# Editing a minibinder against a Flavobacteriales DUF4783 protein

The target is a DUF4783 domain-containing protein from a Flavobacteriales bacterium.

Target sequence: MTVASALIYFQFFFFGFLYPVDLPYTQIEKSFEANNSEYIISNCEEIVLLDLEGDEGIYNHSQATMVLNDFFSDYPKGDFEYTFQGKNSDEEIFSVASYQVLTNKFTVLFSFSKEENKIESIRISK

Starting binder: DELEREFQKFMEEMKQNPDLKEIAEEYEKEFEGISSEDEEQRRQYLNFMKTVKENPDMFKFLFR

Predicted structure:
Amino acid sequence: MTVASALIYFQFFFFGFLYPVDLPYTQIEKSFEANNSEYIISNCEEIVLLDLEGDEGIYNHSQATMVLNDFFSDYPKGDFEYTFQGKNSDEEIFSVASYQVLTNKFTVLFSFSKEENKIESIRISK
Amino acid sequence: DELEREFQKFMEEMKQNPDLKEIAEEYEKEFEGISSEDEEQRRQYLNFMKTVKENPDMFKFLFR
């Protein structure tokens, strides 16, 4: 293994755990369970669509954080579990999760940008 | 083998709904491409189809 090969291998090894393809899922999961809207939104594009129980809007990070905080004030510290991670026919990446607080079970849908692997939209519905 | 039968049966039910047929056909093809040894990924596909059937309006913005 040459020095150049080691550098390429080194970058994939160290960034494999932090690259958007693999790591946003773990940070998002922990942030949902901790109701940490700032960390969730930090994984989003500068403008993100939120659809919370039919209340749809397009927000910057500050606005999106406040809107998501309102959701968590009603539904604190639930159990979050990814149920599907894939893509549609247009190669758009999305993931589906459940978020359950007592008897409330929500489906959570994340859509991701192709270039930056950041969240473009979050939809939460029962 | 049991999971594949369950998936195929569920997908036939989804295809009877014209609003869900195209999505069901697309993901049925993707399911067939998954290794039979990857039971976790195959179950995720089944769970996803069930979620779509239960809440189709939520997913319509992803599919055309």
């Amino acid at each position: 293994m040459t020095v150049a090969s080691a550098l390429i291998y080194f970058q994939f090894f160290f960034f494999g755990f932090l690259y958007p393809v693999d790591l946003p899922y773990t940070q998002i999961e922990k942030s949902f369970e901790a109701n940490n809207s700032e960390y969730i939104i930090s994984n989003c594009e500068e403008i993100v669509l939120l659809d919370l129980e039919g209340d749809e809007g397009i927000y910057n990070h500050s606005q999106a954080t406040m809107v998501l905080n309102d959701f968590f004030s009603d539904y604190p510290k639930g159990d979050f579990e990814y149920t599907f991670q894939g893509k549609n026919s247009d190669e758009e990446i999305f993931s589906v999760a459940s978020y359950q607080v007592l008897t409330n079970k929500f489906t959570v849908l994340f859509s991701f940008s192709k270039e930056e692997n950041k969240i473009e939209s979050i939809r939460i519905s029962k | 083998d049991e999971l594949e039968r369950e998936f195929q049966k569920f997908m036939e039910e989804m295809k009877q709904n014209p609003d869900l047929k195209e999505i069901a056909e697309e993901y049925e093809k993707e399911f067939e491409g998954i290794s039979s040894e990857d039971e976790e990924q195959r179950r995720q596909y089944l769970n996803f189809m069930k979620t779509v059937k239960e809440n189709p309006d939520m997913f319509k913005f992803l599919f055309r």

None of these binders was made or tested, and all structures and binding effects are computed predictions.

## Step 1: Phe48Leu and Thr51Ser

What Phe48Leu and Thr51Ser produce is tighter predicted binding. In the binder's third helix, Leu48 keeps the old ring's contacts with target Phe84 and Phe94 but gives up Val96, while Ser51, like threonine, only grazes the target. Binder Gln44 and Asn47 gain hydrogen bonds to the backbone of target Gln85 and Thr83, although the second helix loses its own to target Lys87 and Ser89. Smaller side chains may let the third helix settle against the strand. The pair becomes the current lead.

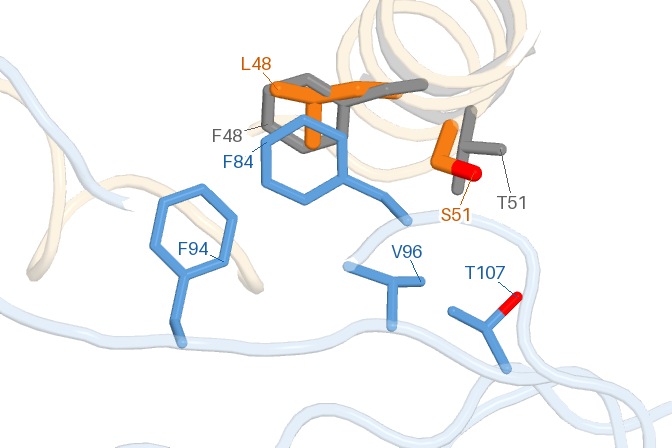
Phe48Leu and Thr51Ser near target Phe84, Phe94 and Val96, with old side chains gray, new ones orange and target residues blue. These views use one predicted model apiece and draw its polar contacts as dashes; only those that persist from model to model count as bonds in the text.

## Step 2: Gln44Ser and Tyr45Ser

With Gln44Ser and Tyr45Ser, the binder is predicted to bind less tightly. Both original residues rest on target Phe84. Ser44 still touches it but loses the hydrogen bond to target Gln85, Ser45 makes no lasting contact, and the binder shifts. Two serines probably cover the aromatic ring too thinly. The lead is unchanged.

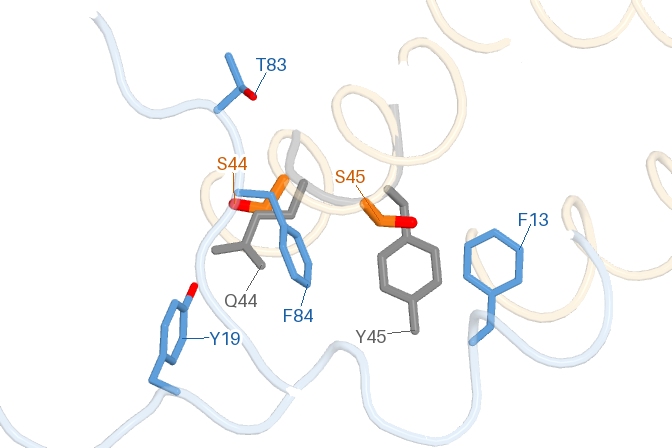
Gln44Ser and Tyr45Ser near target Thr83 and Phe84, with the old binder overlaid on the new pose.

## Step 3: Gln41Arg and Asn55Gln

For the Gln41Arg and Asn55Gln variant, the predicted strength of binding grows. Both original residues only skim the target. Arg41 now hydrogen-bonds to the backbone of target Gln85, as binder Gln44 stops doing so, and Gln55, in the loop before the fourth helix, lies against target Ser125. Extra reach may help at either site. Both edits join the lead.

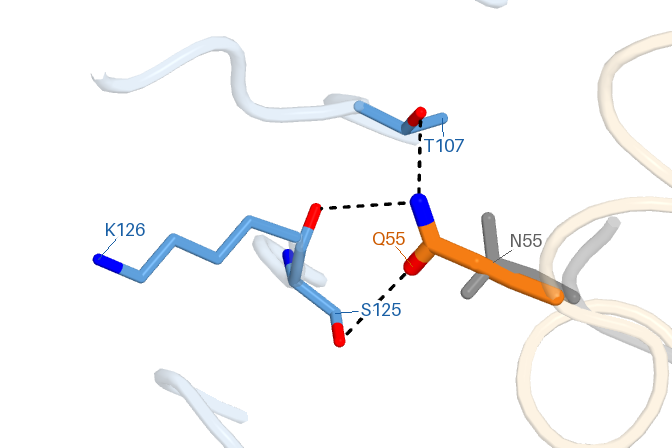
Asn55Gln beside target Thr107, Ser125 and Lys126.

## Step 4: Leu48Ile and Phe59Leu

What Leu48Ile and Phe59Leu produce is much weaker predicted binding. Ile48 keeps target Phe84 and Phe94 and adds Val96. In the fourth helix, however, Leu59 loses phenylalanine's hold on target Val96 and Leu109, and binder Leu62 also leaves Leu109. Lost hydrophobic packing is a plausible cause, though isoleucine's branching may also suit the helix poorly. Neither edit is kept.

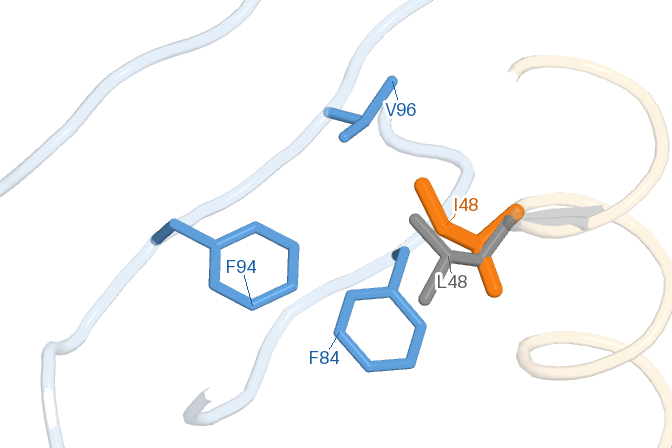
Leu48Ile against target Phe84, Phe94 and Val96.

## Step 5: Tyr27Phe and Arg41Tyr

With Tyr27Phe and Arg41Tyr, the binder is expected to bind less tightly. Position 27, in the second helix, loses its faint contacts with target Lys87, Asn88 and Phe94. Tyr41 trades the hydrogen bond to target Gln85 for packing on Phe84, and binder Gln44 takes over that bond. These modest exchanges do not clearly explain the decline. The lead stands.

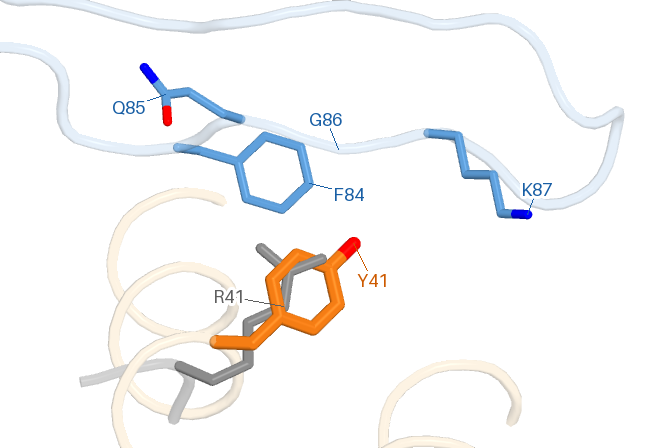
Arg41Tyr beside target Phe84, Gln85, Gly86 and Lys87.

## Step 6: Phe59Met and Leu62Ala

For the Phe59Met and Leu62Ala variant, the predicted strength of binding persists at about the same level. Met59 retains target Val96 but not Leu109. Ala62 preserves leucine's contacts with target Phe94 and Leu109 and its backbone hydrogen bond to Asn88, which suggests that position 62 needs little bulk. The lead is retained.

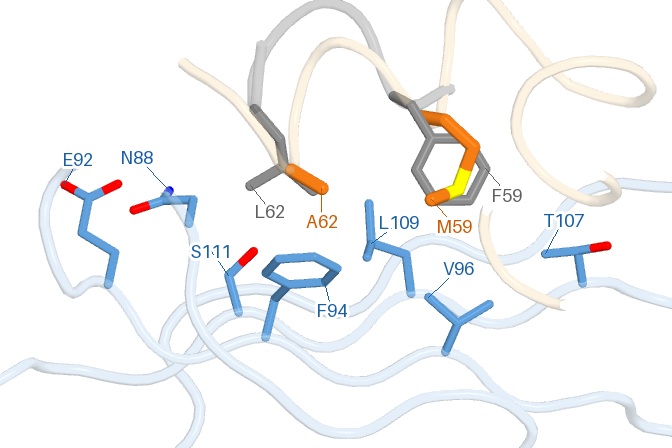
Phe59Met and Leu62Ala near target Asn88, Phe94, Val96 and Leu109.

## Step 7: Phe63Tyr

What Phe63Tyr produces is essentially unaltered predicted binding. The hydroxyl-bearing ring no longer rests on target Phe94, and binder Leu62 loses its bond to target Asn88. Perhaps in compensation, binder Phe61 moves from target Arg123 onto Phe94 and Leu109, and binder Arg64 forms a salt bridge with target Asp90. The edit is not adopted.

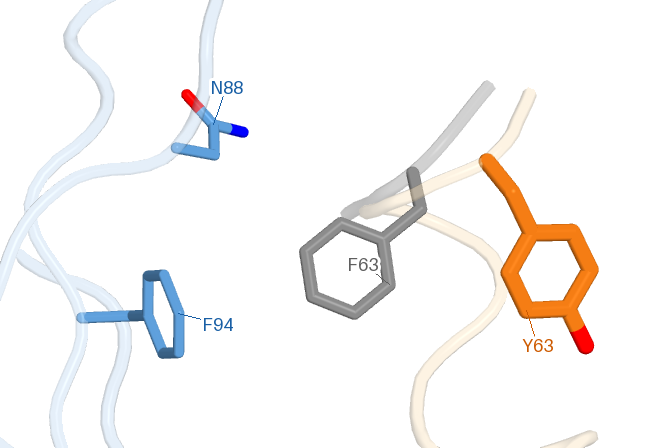
Phe63Tyr near target Asn88 and Phe94.

## Step 8: Glu26Arg

With Glu26Arg, the binder is predicted to bind more tightly. Either residue at this second-helix position only brushes target Ser89, so direct contact does not explain the gain. Reversing the charge may suit the nearby acidic Asp90 and Glu92 of the target. Elsewhere, binder Gln44 regains its bond to target Gln85, and binder Phe61 moves from target Arg123 onto Phe94 and Leu109. This variant becomes the current lead.

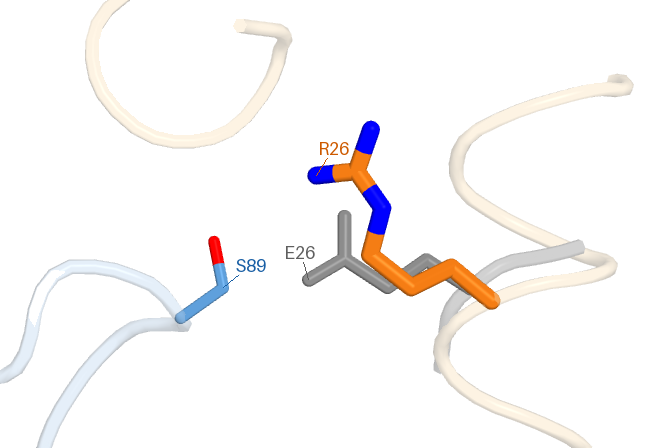
Glu26Arg beside target Ser89.

## Step 9: Leu48Tyr and Phe61Val

For the Leu48Tyr and Phe61Val variant, the predicted strength of binding shrinks sharply. Tyr48 adds target Val96 to its contacts, but binder Gln44 and Asn47 lose their backbone partners, as though the larger ring props the helix away. Val61 meets target Arg123 instead of Phe94 and Leu109. Either edit could be responsible, and both are dropped.

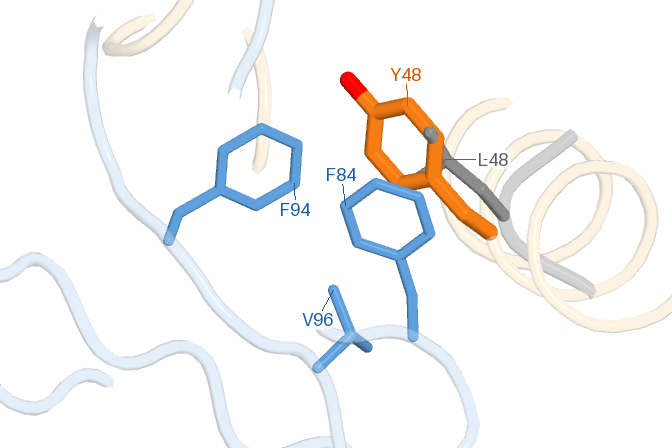
Leu48Tyr against target Phe84, Phe94 and Val96.

## Step 10: Gln55Met and Arg64Tyr

What Gln55Met and Arg64Tyr produce is far weaker predicted binding. In the current lead, Gln55 hydrogen-bonds to target Thr107 and touches Ser125, while Arg64 forms salt bridges with target Asp90 and Glu92. Met55 lies on target Val96 instead, and uncharged Tyr64 finds no stable partner. The binder shifts and loses its bonds to target Thr83 and Gln85, and a new salt bridge from binder Arg26 to target Asp90 apparently cannot compensate. The lead stays.

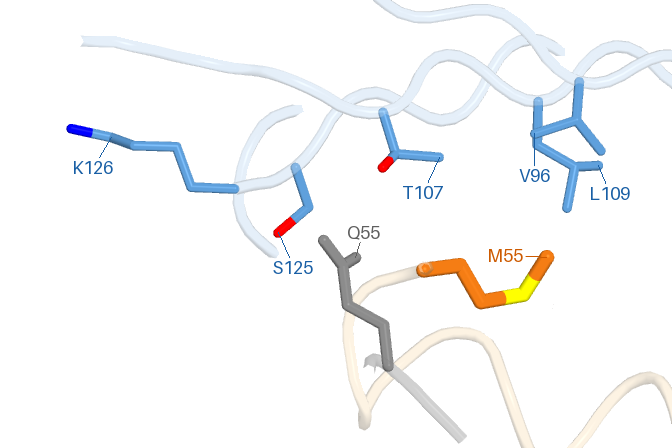
Gln55Met near target Val96, Thr107 and Ser125.

## Step 11: Phe59Tyr and Phe61Leu

With Phe59Tyr and Phe61Leu, the binder is expected to bind less tightly. Tyr59 stays on target Val96, exchanging Thr107 for Leu109. Leu61 abandons target Phe94 and Leu109 and only grazes Arg123. Losing the ring at 61 seems the likelier cause, but the edits are not separated. Neither is carried forward.

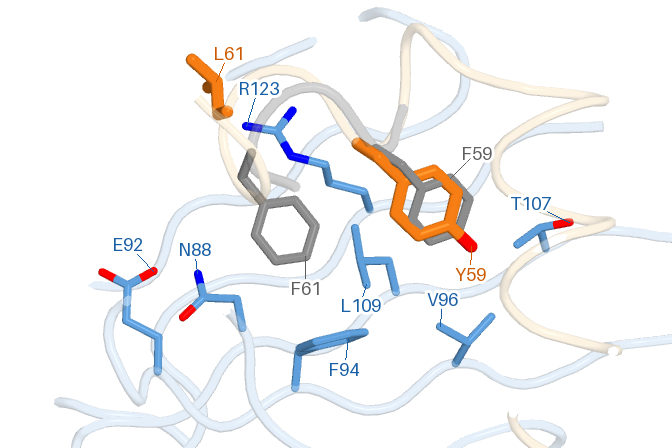
Phe59Tyr and Phe61Leu near target Phe94, Val96, Leu109 and Arg123.

## Step 12: Arg41Tyr and Gln44Ile

For the Arg41Tyr and Gln44Ile variant, the predicted strength of binding falls steeply. Tyr41 rests on target Phe15, and Ile44 keeps target Phe84, but neither hydrogen-bonds to Gln85. Binder Asn47 also releases target Thr83. Hydrophobic contact appears a poor substitute for these bonds along the strand. The lead is unchanged.

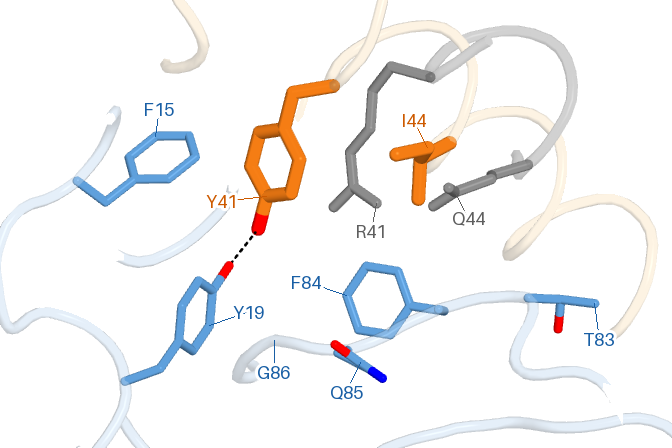
Arg41Tyr and Gln44Ile near target Phe15, Phe84 and Gln85.

## Step 13: Arg41Met

What Arg41Met produces is roughly unaltered predicted binding. Methionine cannot replace arginine's hydrogen bond and only skims target Gln85. That bond therefore seems dispensable, perhaps because binder Gln44 engages the same residue. The lead keeps Arg41.

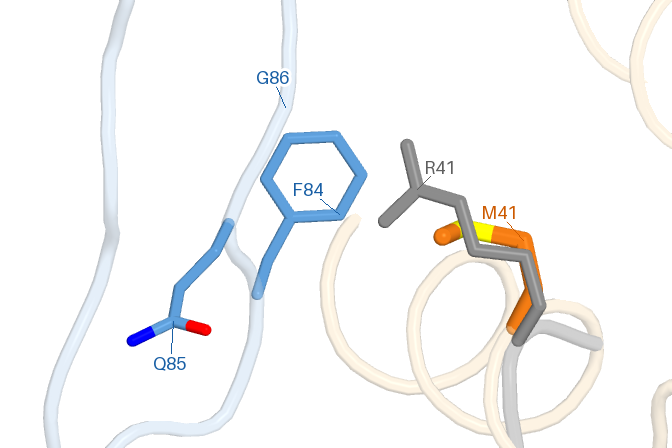
Arg41Met beside target Phe84, Gln85 and Gly86.

## Step 14: Gln55Trp and Leu62Tyr

With Gln55Trp and Leu62Tyr, the binder is predicted to bind far less tightly. Large rings replace Gln55, on target Thr107 and Ser125, and Leu62, on target Asn88 and Phe94. Crowding is possible, but the binder cannot be placed reliably, so its new contacts are unknown. Both edits are discarded.

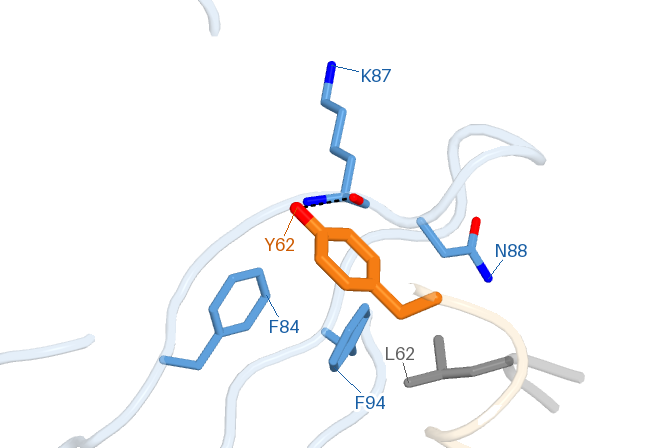
Leu62Tyr near target Asn88 and Phe94, in an uncertain placement.

## Step 15: Gln44His

For the Gln44His variant, the predicted strength of binding holds about steady. Histidine, also a hydrogen-bond donor, keeps glutamine's bond to target Gln85 and its contact with Phe84, and adds Thr83. Binder Arg41 loses its bond, again at little apparent cost. The lead keeps Gln44.

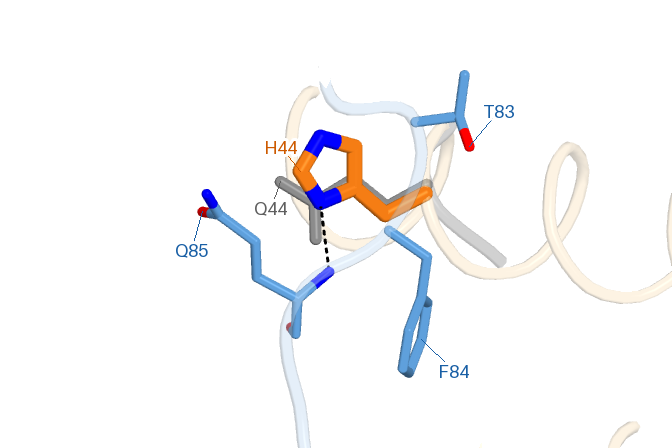
Gln44His against target Thr83, Phe84 and Gln85.

## Step 16: Asn47Asp and Phe61Ile

What Asn47Asp and Phe61Ile produce is much weaker predicted binding. Aspartate lacks asparagine's donor group, and the bond to the backbone of target Thr83 disappears. Ile61 leaves target Phe94 and Leu109 for Arg123, while binder Gln44 loses target Phe84 and Gln85. Both helices seem to loosen, so neither edit can be singled out. The lead stands.

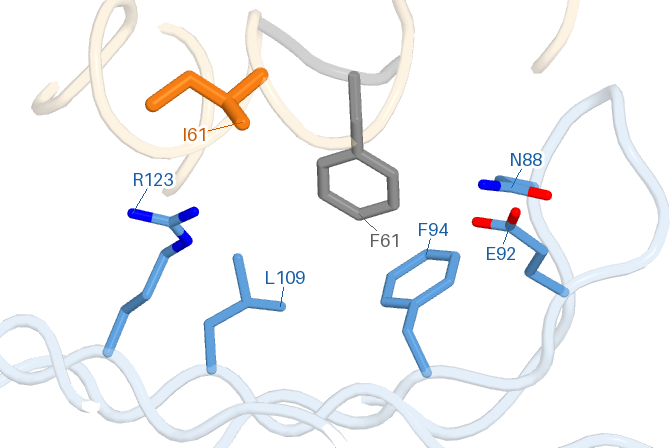
Phe61Ile near target Phe94, Leu109 and Arg123.

## Step 17: Leu62His

With Leu62His, the binder is expected to bind much less tightly. His62 still touches target Phe94, and its backbone hydrogen-bonds to target Asn88. However, binder Phe61 loses target Phe94 and Leu109, and binder Gln44 loses its bond to target Gln85. Since alanine is tolerated here in step 6, a polar ring probably fits this hydrophobic spot badly. The edit is not kept.

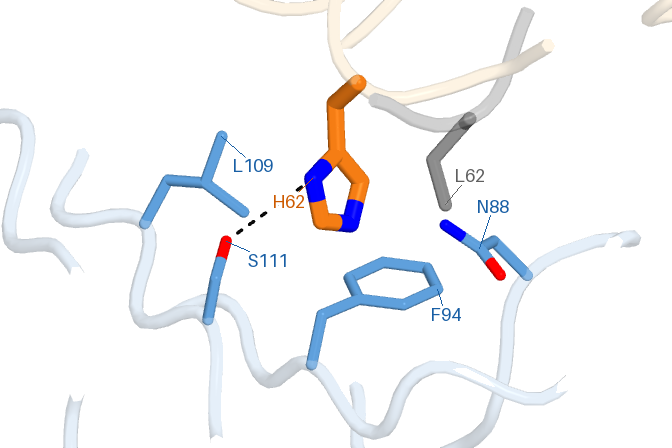
Leu62His near target Asn88, Phe94 and Leu109, with the old binder overlaid on the new pose.

## What the target wants from a binder

The best design is the lead from step 8, carrying Glu26Arg, Gln41Arg, Phe48Leu, Thr51Ser and Asn55Gln. It is predicted to bind far more tightly than the starting binder, with a confidently modelled interface.

Final binder: DELEREFQKFMEEMKQNPDLKEIAERYEKEFEGISSEDEERRRQYLNLMKSVKEQPDMFKFLFR

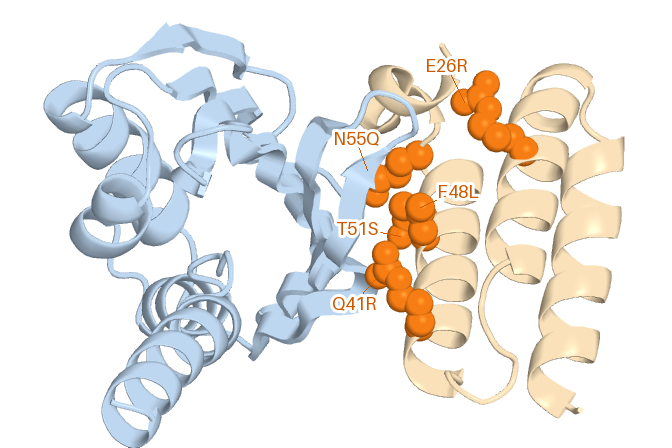
The final complex, with the target pale blue, the binder pale orange and the changed side chains as orange spheres.

The predictions favor hydrophobic cover for the target's Phe84, Phe94, Val96 and Leu109, supplied by binder Tyr45, Leu48, Met58, Phe59, Phe61 and Leu62. Met58 spans target residues 107 to 109 and 123 to 125, though it is never edited. Leucine fares best at binder position 48 and phenylalanine at 61, on evidence from paired edits. Position 62 suits leucine, or alanine alongside Met59.

Around this core, the predictions favor polar partners: glutamine or histidine at binder position 44 and asparagine at 47 for the backbone of target Gln85 and Thr83, and glutamine at 55 for target Thr107 and Ser125. Arginine is favored at binder positions 26 and 64, toward the target's acidic Asp90 and Glu92. Positions 41 and 63 are more forgiving, accepting methionine and tyrosine respectively.

The clearest thing to avoid is histidine at binder position 62. Paired edits also argue against tyrosine at 41 or 62, aliphatic replacements for Phe61, serines at 44 and 45, and trading the polar contacts at 44, 55 and 64 for hydrophobic bulk.